# Redesigning a minibinder for RuvX, change by change

The target is the Holliday junction resolvase RuvX from Chlamydiifrater.

Target sequence: MDESQRSFLCLDYGKKRVGVAVAMPPLYVVLPLGNIETKRSMEDTAKEVLSLVEARNITCVVIGNPLHLKGGDSLGSNEVALFRDVLEKVLGFSPILWDERLSSAEADRMLREKEMNRKQRAKQVDSVAASLILSSFLASNGYSVY

Starting binder: SIARRIVRQILEENPNDMDLEILEIAIRFQIYRIERKEFKSEEEREKAREAKEMLEELLEEVREEKRRRQ

Co-folded model of the target and the binder:
Amino acid sequence: MDESQRSFLCLDYGKKRVGVAVAMPPLYVVLPLGNIETKRSMEDTAKEVLSLVEARNITCVVIGNPLHLKGGDSLGSNEVALFRDVLEKVLGFSPILWDERLSSAEADRMLREKEMNRKQRAKQVDSVAASLILSSFLASNGYSVY
Amino acid sequence: SIARRIVRQILEENPNDMDLEILEIAIRFQIYRIERKEFKSEEEREKAREAKEMLEELLEEVREEKRRRQ
């Protein structure tokens, strides 16, 4: 019985954008996949996520849980929990909330260490933040992470 | 290859040029981290080598897609 073939999608749910990252078998390399636009309704946003889940055969969804200080476009933990509940109904399985301490600051530092200019960094930090959240989750759950 | 499958899945949504830039930078950063990481065992080192090889293949596929768009 082989129950280790899980695929992961991670969301950094924000007011304007949802940062997206994935990790899939066999090596579980974490890849940022950009952003989707946060819709006016949580149901519409959840339907966009469902499309990603189906297209990529995702079996586990992780959502960053903002229990800490986070930059300007962040939502409170109550809004994230409400979105988790809406998404659960749309998906038919429960997303996992995961602590996202300092992910945006670390993402910005990572982008500064490369050739990317300040304007590119500001626009892209959300999906890199999602990848850091997913890396933290996988490491805590026994996966090799880089 | 696995790298081509992953890139094709990403491209199904027809990502804009900025999303391709981010993907390239993220891949380069992960390669950088692997090159600087201290591994505790040969097993971890071998897994990291396999991951780096896959990342290098992904990077080339992303760069090829960027060239196709120009």

Nothing here was measured: every structure and every effect on binding is a computer prediction.

## Round 1

Which is predicted to bind more strongly, Asp19Leu + Ala48Leu + Leu55Phe or the starting sequence? The changes fall in the binder's second and third helices, whose contacts are unknown because the starting design cannot be reliably placed on RuvX.

The starting sequence comes out ahead and remains the parent. The greasier variant finds no convincing position either, so there are no contacts to explain the drop.

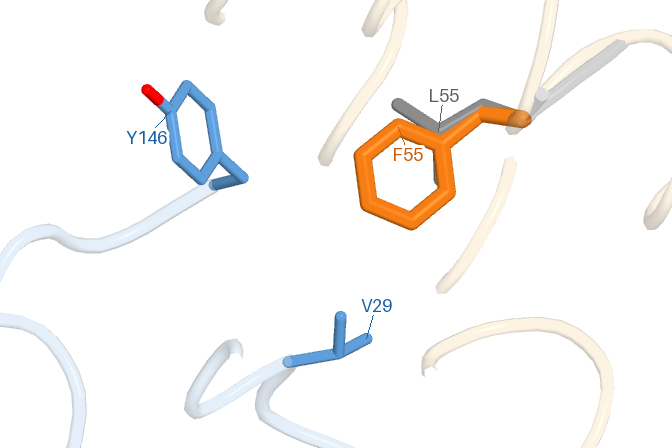
Leu55Phe near target Val29 and Tyr146, with the old binder overlaid on the new pose, the old side chain gray, the new one orange and target residues blue. In every panel, a dashed line is a polar contact in that particular model; the text counts only contacts that most of the models share.

## Round 2

How does Arg28Asp compare with the parent sequence? It reverses a charge on helix 2, at a position with no known partner.

Predicted binding is about the same, and the change is dropped. The binder's placement remains uncertain.

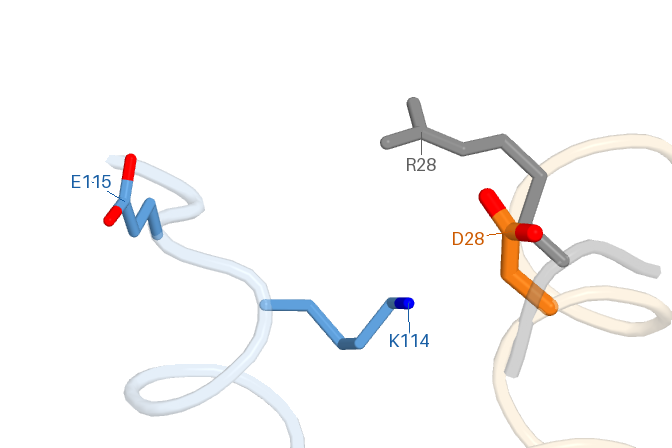
Arg28Asp with target Lys114 and Glu115.

## Round 3

Is Ala26Trp a gain, a loss or neutral? Ala26 is a small helix 2 residue, again without dependable contacts.

It is a predicted gain and becomes the parent sequence. The binder now has a defined pose, in which Trp26 hydrogen bonds to the backbone of target Val30 and nestles among Val30, Leu31, Pro32, Met110, Val128, Ser131 and Leu132. Tryptophan probably suits this largely nonpolar site because it offers both a broad ring to bury and an NH to donate. Alanine's side chain offers neither.

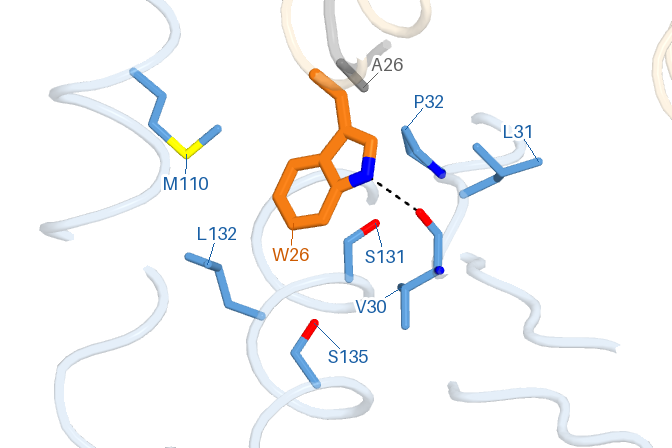
Ala26Trp among target Val30, Leu31, Pro32, Met110, Ser131 and Leu132.

## Round 4

Before ordering Ile25Trp + Glu44Asp, should we expect it to help or hurt? Ile25, on helix 2, rests against target Lys114, while Glu44, on helix 3, grazes target Tyr146.

It should help, and both changes are kept. Trp25 lies against target Val128, and Asp44 still only grazes Tyr146. Binder Phe39 also reaches Tyr146, though Trp26, Gln30 and Met54 each give up a contact. A second large ring covering nonpolar surface is a plausible explanation, but neither change is tested alone.

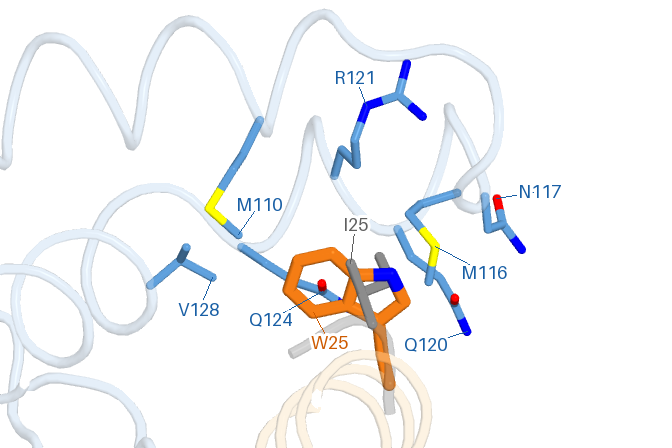
Ile25Trp with target Met110, Met116, Gln120, Gln124 and Val128.

## Round 5

What does Leu23Lys do to binding? Leu23 sits one helical turn from Trp26, against Leu31 and Pro32 on a target strand.

It severely impairs predicted binding, so Leu23 stays. The variant no longer has a reliable pose. Lysine presumably brings a charge to a spot that needs a snug hydrocarbon side chain, right beside the tryptophan anchor.

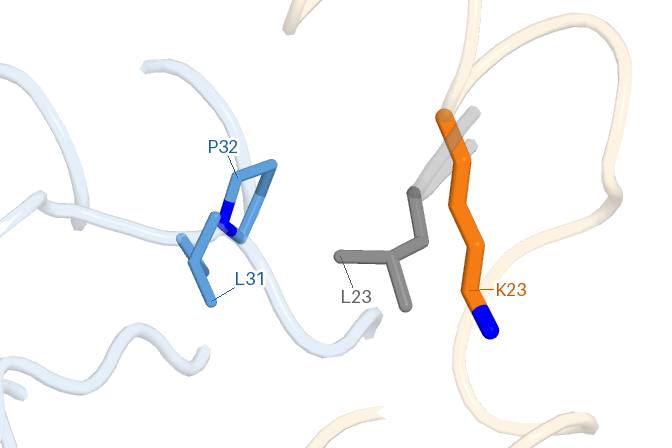
Leu23Lys beside target Leu31 and Pro32.

## Round 6

Would you call Gln9Trp + Glu21His + Met54Arg a gain or a loss? Gln9, on helix 1, brushes target Met24, Ala55 and Arg56. Glu21 has no regular partner, and Met54, on helix 3, leans on target Leu27.

The prediction is a loss, and the set is discarded. Trp9 lies against target Val22, Met24 and Arg56, His21 stays uninvolved, and Arg54 still meets Leu27. Binder Glu13 and Met18 pick up contacts, while Phe39 leaves target Tyr146. Placing arginine's charge beside a leucine may be costly, but the three effects cannot be separated.

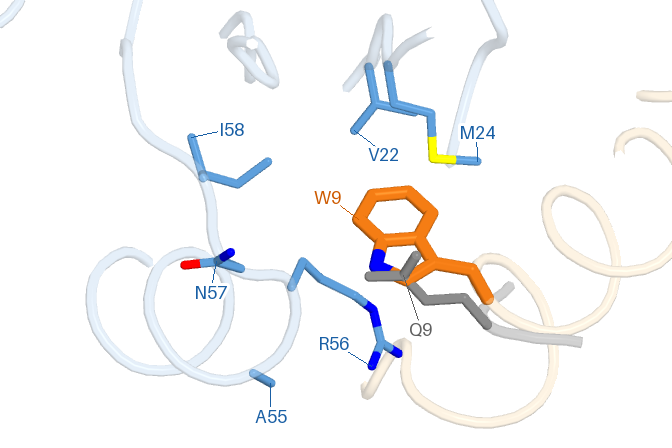
Gln9Trp near target Val22, Met24, Ala55 and Arg56.

## Round 7

Which should bind more strongly, Ile2Phe or the parent sequence? Ile2, at the start of helix 1, rests on target Pro26.

They look equivalent in the prediction, so the parent stands. Phe2 takes over the proline contact, while binder Ile6 reaches target Met24 and binder Met54 reaches target Val29. Extra bulk at this end of the helix seems to buy little.

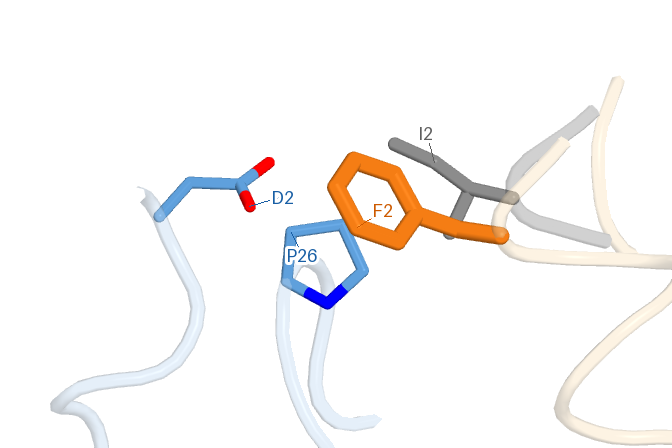
Ile2Phe with target Asp2 and Pro26.

## Round 8

How does Leu23Val + Ala48Glu + Met54Glu measure up? Leu23 covers target Leu31 and Pro32, and Met54 meets target Leu27. Ala48 sits against target Tyr146 and hydrogen bonds to it through the backbone.

It is predicted to fall far below the parent sequence and is dropped. No dependable pose survives. Valine may be too short to fill leucine's place, and both glutamates put charge against nonpolar surfaces. Any or all of these could be responsible.

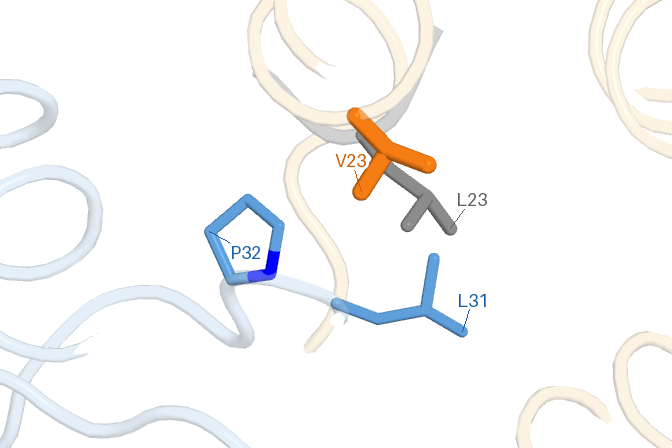
Leu23Val beside target Leu31 and Pro32.

## Round 9

Gain, loss or neutral for Ile2Arg + Trp26Ala? Ile2 touches target Pro26. Trp26 bonds to the backbone of target Val30 and contacts Leu31, Pro32, Val128 and Ser131.

This is a large predicted loss, and the parent sequence is retained. The binder again lacks a settled position. Removing the tryptophan that established the pose in round 3 is the likeliest cause, although the arginine's share is not isolated here.

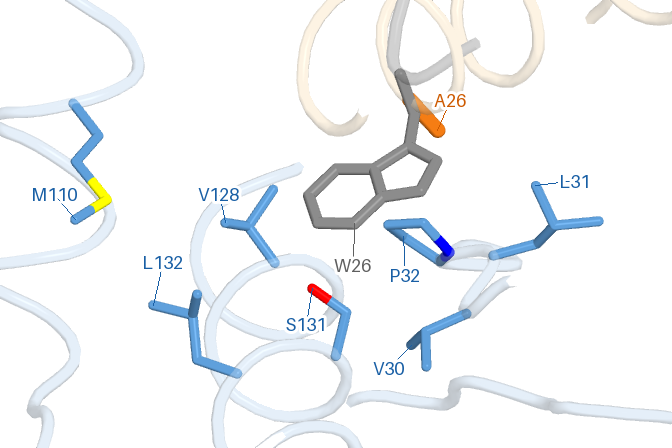
Trp26Ala among target Val30, Leu31, Pro32, Met110, Val128, Ser131 and Leu132.

## Round 10

If Ile22Leu goes on the order sheet, does it help or hurt? Ile22, on helix 2, lies against Gln124 on a target helix.

Binding is expected to suffer, so isoleucine stays. Leu22 keeps Gln124 and also reaches target Val128, but binder Trp25 loses its own contact with that valine. Leucine branches farther from the backbone than isoleucine and may crowd the tryptophan out. A new contact can come at a neighbor's expense.

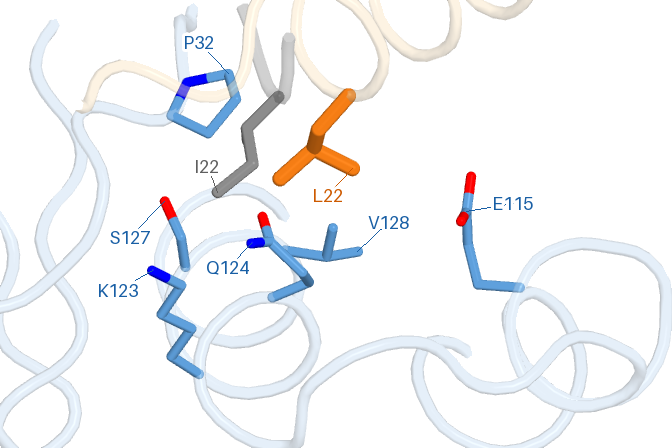
Ile22Leu with target Pro32, Lys123, Gln124, Ser127 and Val128.

## Round 11

What is the effect of Asn16Asp + Met18Asp + Ala51Ser? Neither Asn16, in the loop before helix 2, nor Met18, early in that helix, consistently touches RuvX. Ala51, on helix 3, sits against target Tyr146.

Predicted binding improves, and all three changes carry forward. Asp16 forms a salt bridge with target Lys123, and Asp18 hydrogen bonds to target Gln120. Ser51 lightly touches target Leu27, Val29 and Tyr146, as other contacts around the tyrosine reshuffle. The aspartates plausibly help by matching a polar, positively charged patch, though the gain belongs to the trio.

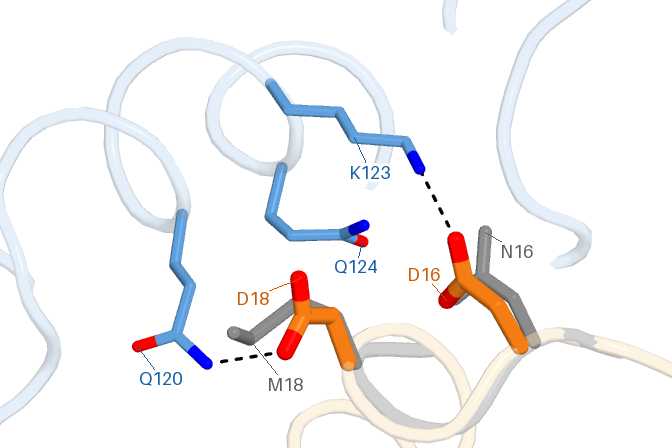
Met18Asp and Asn16Asp near target Gln120, Lys123 and Gln124, with the old binder overlaid on the new pose.

## Round 12

Does Ile2Ser + Gln30Met + Ala48Met strike you as a gain or a loss? Ile2 now rests on target Met24, Gln30 of helix 2 meets target Tyr146, and Ala48 skims target Val145.

It is a predicted loss, leaving the parent sequence in place. Ser2 only brushes target Pro26. Both methionines reach Tyr146, and Met30 adds target Val29, but binder Phe39, Asp44 and Lys47 all let go of Val145. The long side chains may disturb the fit around the target's tail, though the contacts do not single out a cause.

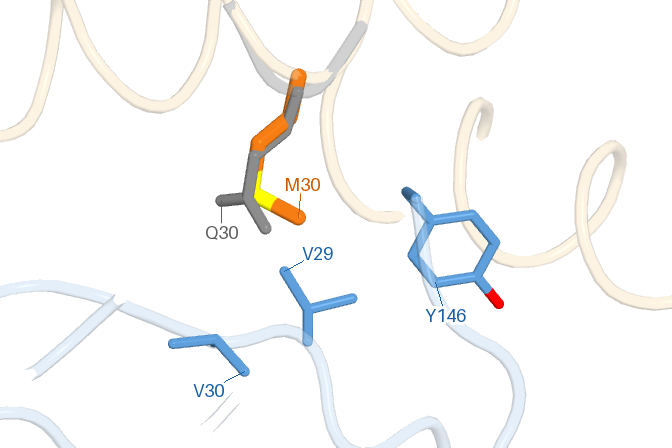
Gln30Met with target Val29, Val30 and Tyr146.

## Round 13

Which is the stronger predicted binder, Ile2Arg + Gln30Leu + Met54Phe or the parent sequence? Ile2 contacts target Met24, Gln30 contacts target Tyr146, and Met54 spans target Leu27 and Val29.

The variant appears stronger and becomes the parent. Arg2 just reaches target Pro26, and Leu30 lightly meets target Val29, Val30 and Tyr146. Phe54 keeps methionine's partners, perhaps covering that greasy loop better with its rigid ring. Binder Trp26, Lys47 and Ala48 gain contacts while Lys37, Phe39 and Asp44 lose some, and no single change can claim the credit. Arg2 being tolerated here does strengthen the case against Trp26Ala in round 9.

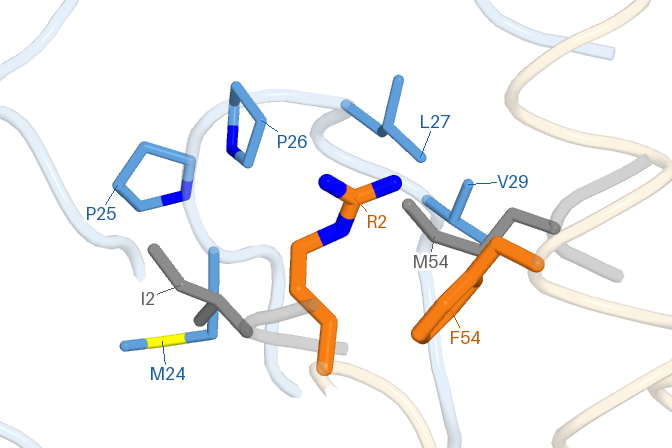
Met54Phe and Ile2Arg near target Met24, Pro25, Pro26, Leu27 and Val29.

## Round 14

How does Lys37Tyr fare against the parent sequence? Lys37, in the loop between helices 2 and 3, hydrogen bonds to the backbone of target Val145.

It probably matches the parent in modelled binding and is not adopted. Tyr37 gives up the bond and lies against target Tyr146, which binder Phe39 no longer touches. One aromatic contact seems simply to replace another.

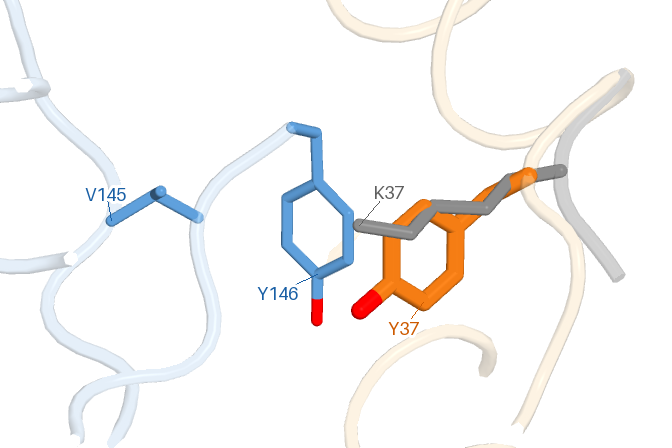
Lys37Tyr beside target Val145 and Tyr146.

## Round 15

Is Leu11Ile + Glu13Ser + Ile22Val a gain, a loss or neutral? On helix 1, Leu11 has no lasting target contact and Glu13 forms a salt bridge with target Arg56. Ile22 touches target Met116 and Gln124.

The prediction is neutral, so the parent sequence stays. Ile11 remains uninvolved, Ser13 hydrogen bonds to Arg56, and Val22 keeps only Gln124. Serine may partly substitute for the salt bridge. Valine branches close to the backbone, as isoleucine does, and presumably leaves Trp25 the room that leucine did not.

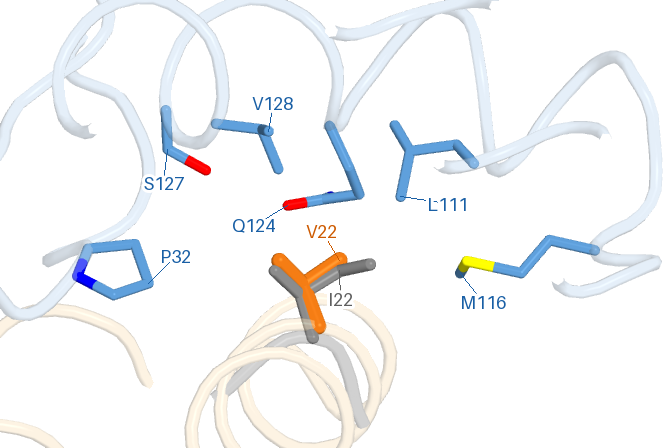
Ile22Val with target Pro32, Leu111, Met116, Gln124, Ser127 and Val128.

## Round 16

Would ordering Ala48Gly mean better or worse binding? Ala48's methyl group lies against target Tyr146.

Neither: predicted binding is essentially unchanged, and alanine stays. Gly48 hardly reaches the tyrosine, while binder Lys37 trades its bond to target Val145 for contact with Tyr146. The methyl group apparently contributes little, or the rearrangement makes up for it.

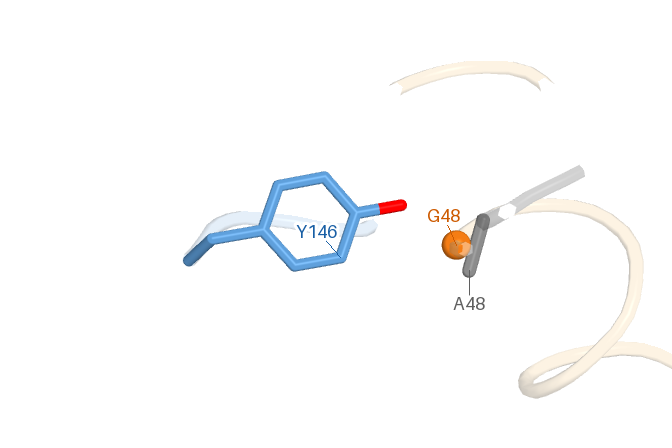
Ala48Gly next to target Tyr146.

## What RuvX wants from a binder

The best design comes from round 13. It has a confidently modelled interface and is predicted to bind far better than the start. It carries Ile2Arg + Asn16Asp + Met18Asp + Ile25Trp + Ala26Trp + Gln30Leu + Glu44Asp + Ala51Ser + Met54Phe.

Final binder: SRARRIVRQILEENPDDDDLEILEWWIRFLIYRIERKEFKSEEDREKARESKEFLEELLEEVREEKRRRQ

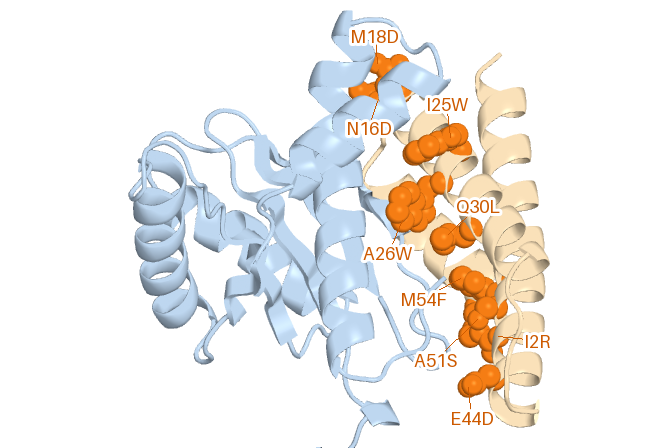
The final complex, with the target pale blue, the binder pale orange and side chains that differ from the start as orange spheres.

Above all, the predictions favor a hydrophobic anchor on helix 2. Binder Trp26 bonds to the backbone of target Val30 and, with Leu23, covers target Leu31 and Pro32. Beside it, Trp25 lies across target Met110, Lys114 and Val128, and position 22 does best with isoleucine or perhaps valine.

Helix 3 appears to need nonpolar residues facing target Leu27, Val29 and Leu31, supplied by binder Phe54, Leu55 and Leu58. Small side chains at binder positions 48 and 51 suit target Tyr146, which binder Arg33, Ile34 and Phe39 also touch. At the polar rim, the favored design pairs its Glu13, Asp16, Asp18 and Asp19 with target Arg56, Lys123, Gln120 and Gln124, respectively.

The predictions argue against shrinking Trp26, putting lysine at 23 or using leucine at 22. Charge at 54 and larger side chains at 48 also look risky, though they were only tried alongside other changes.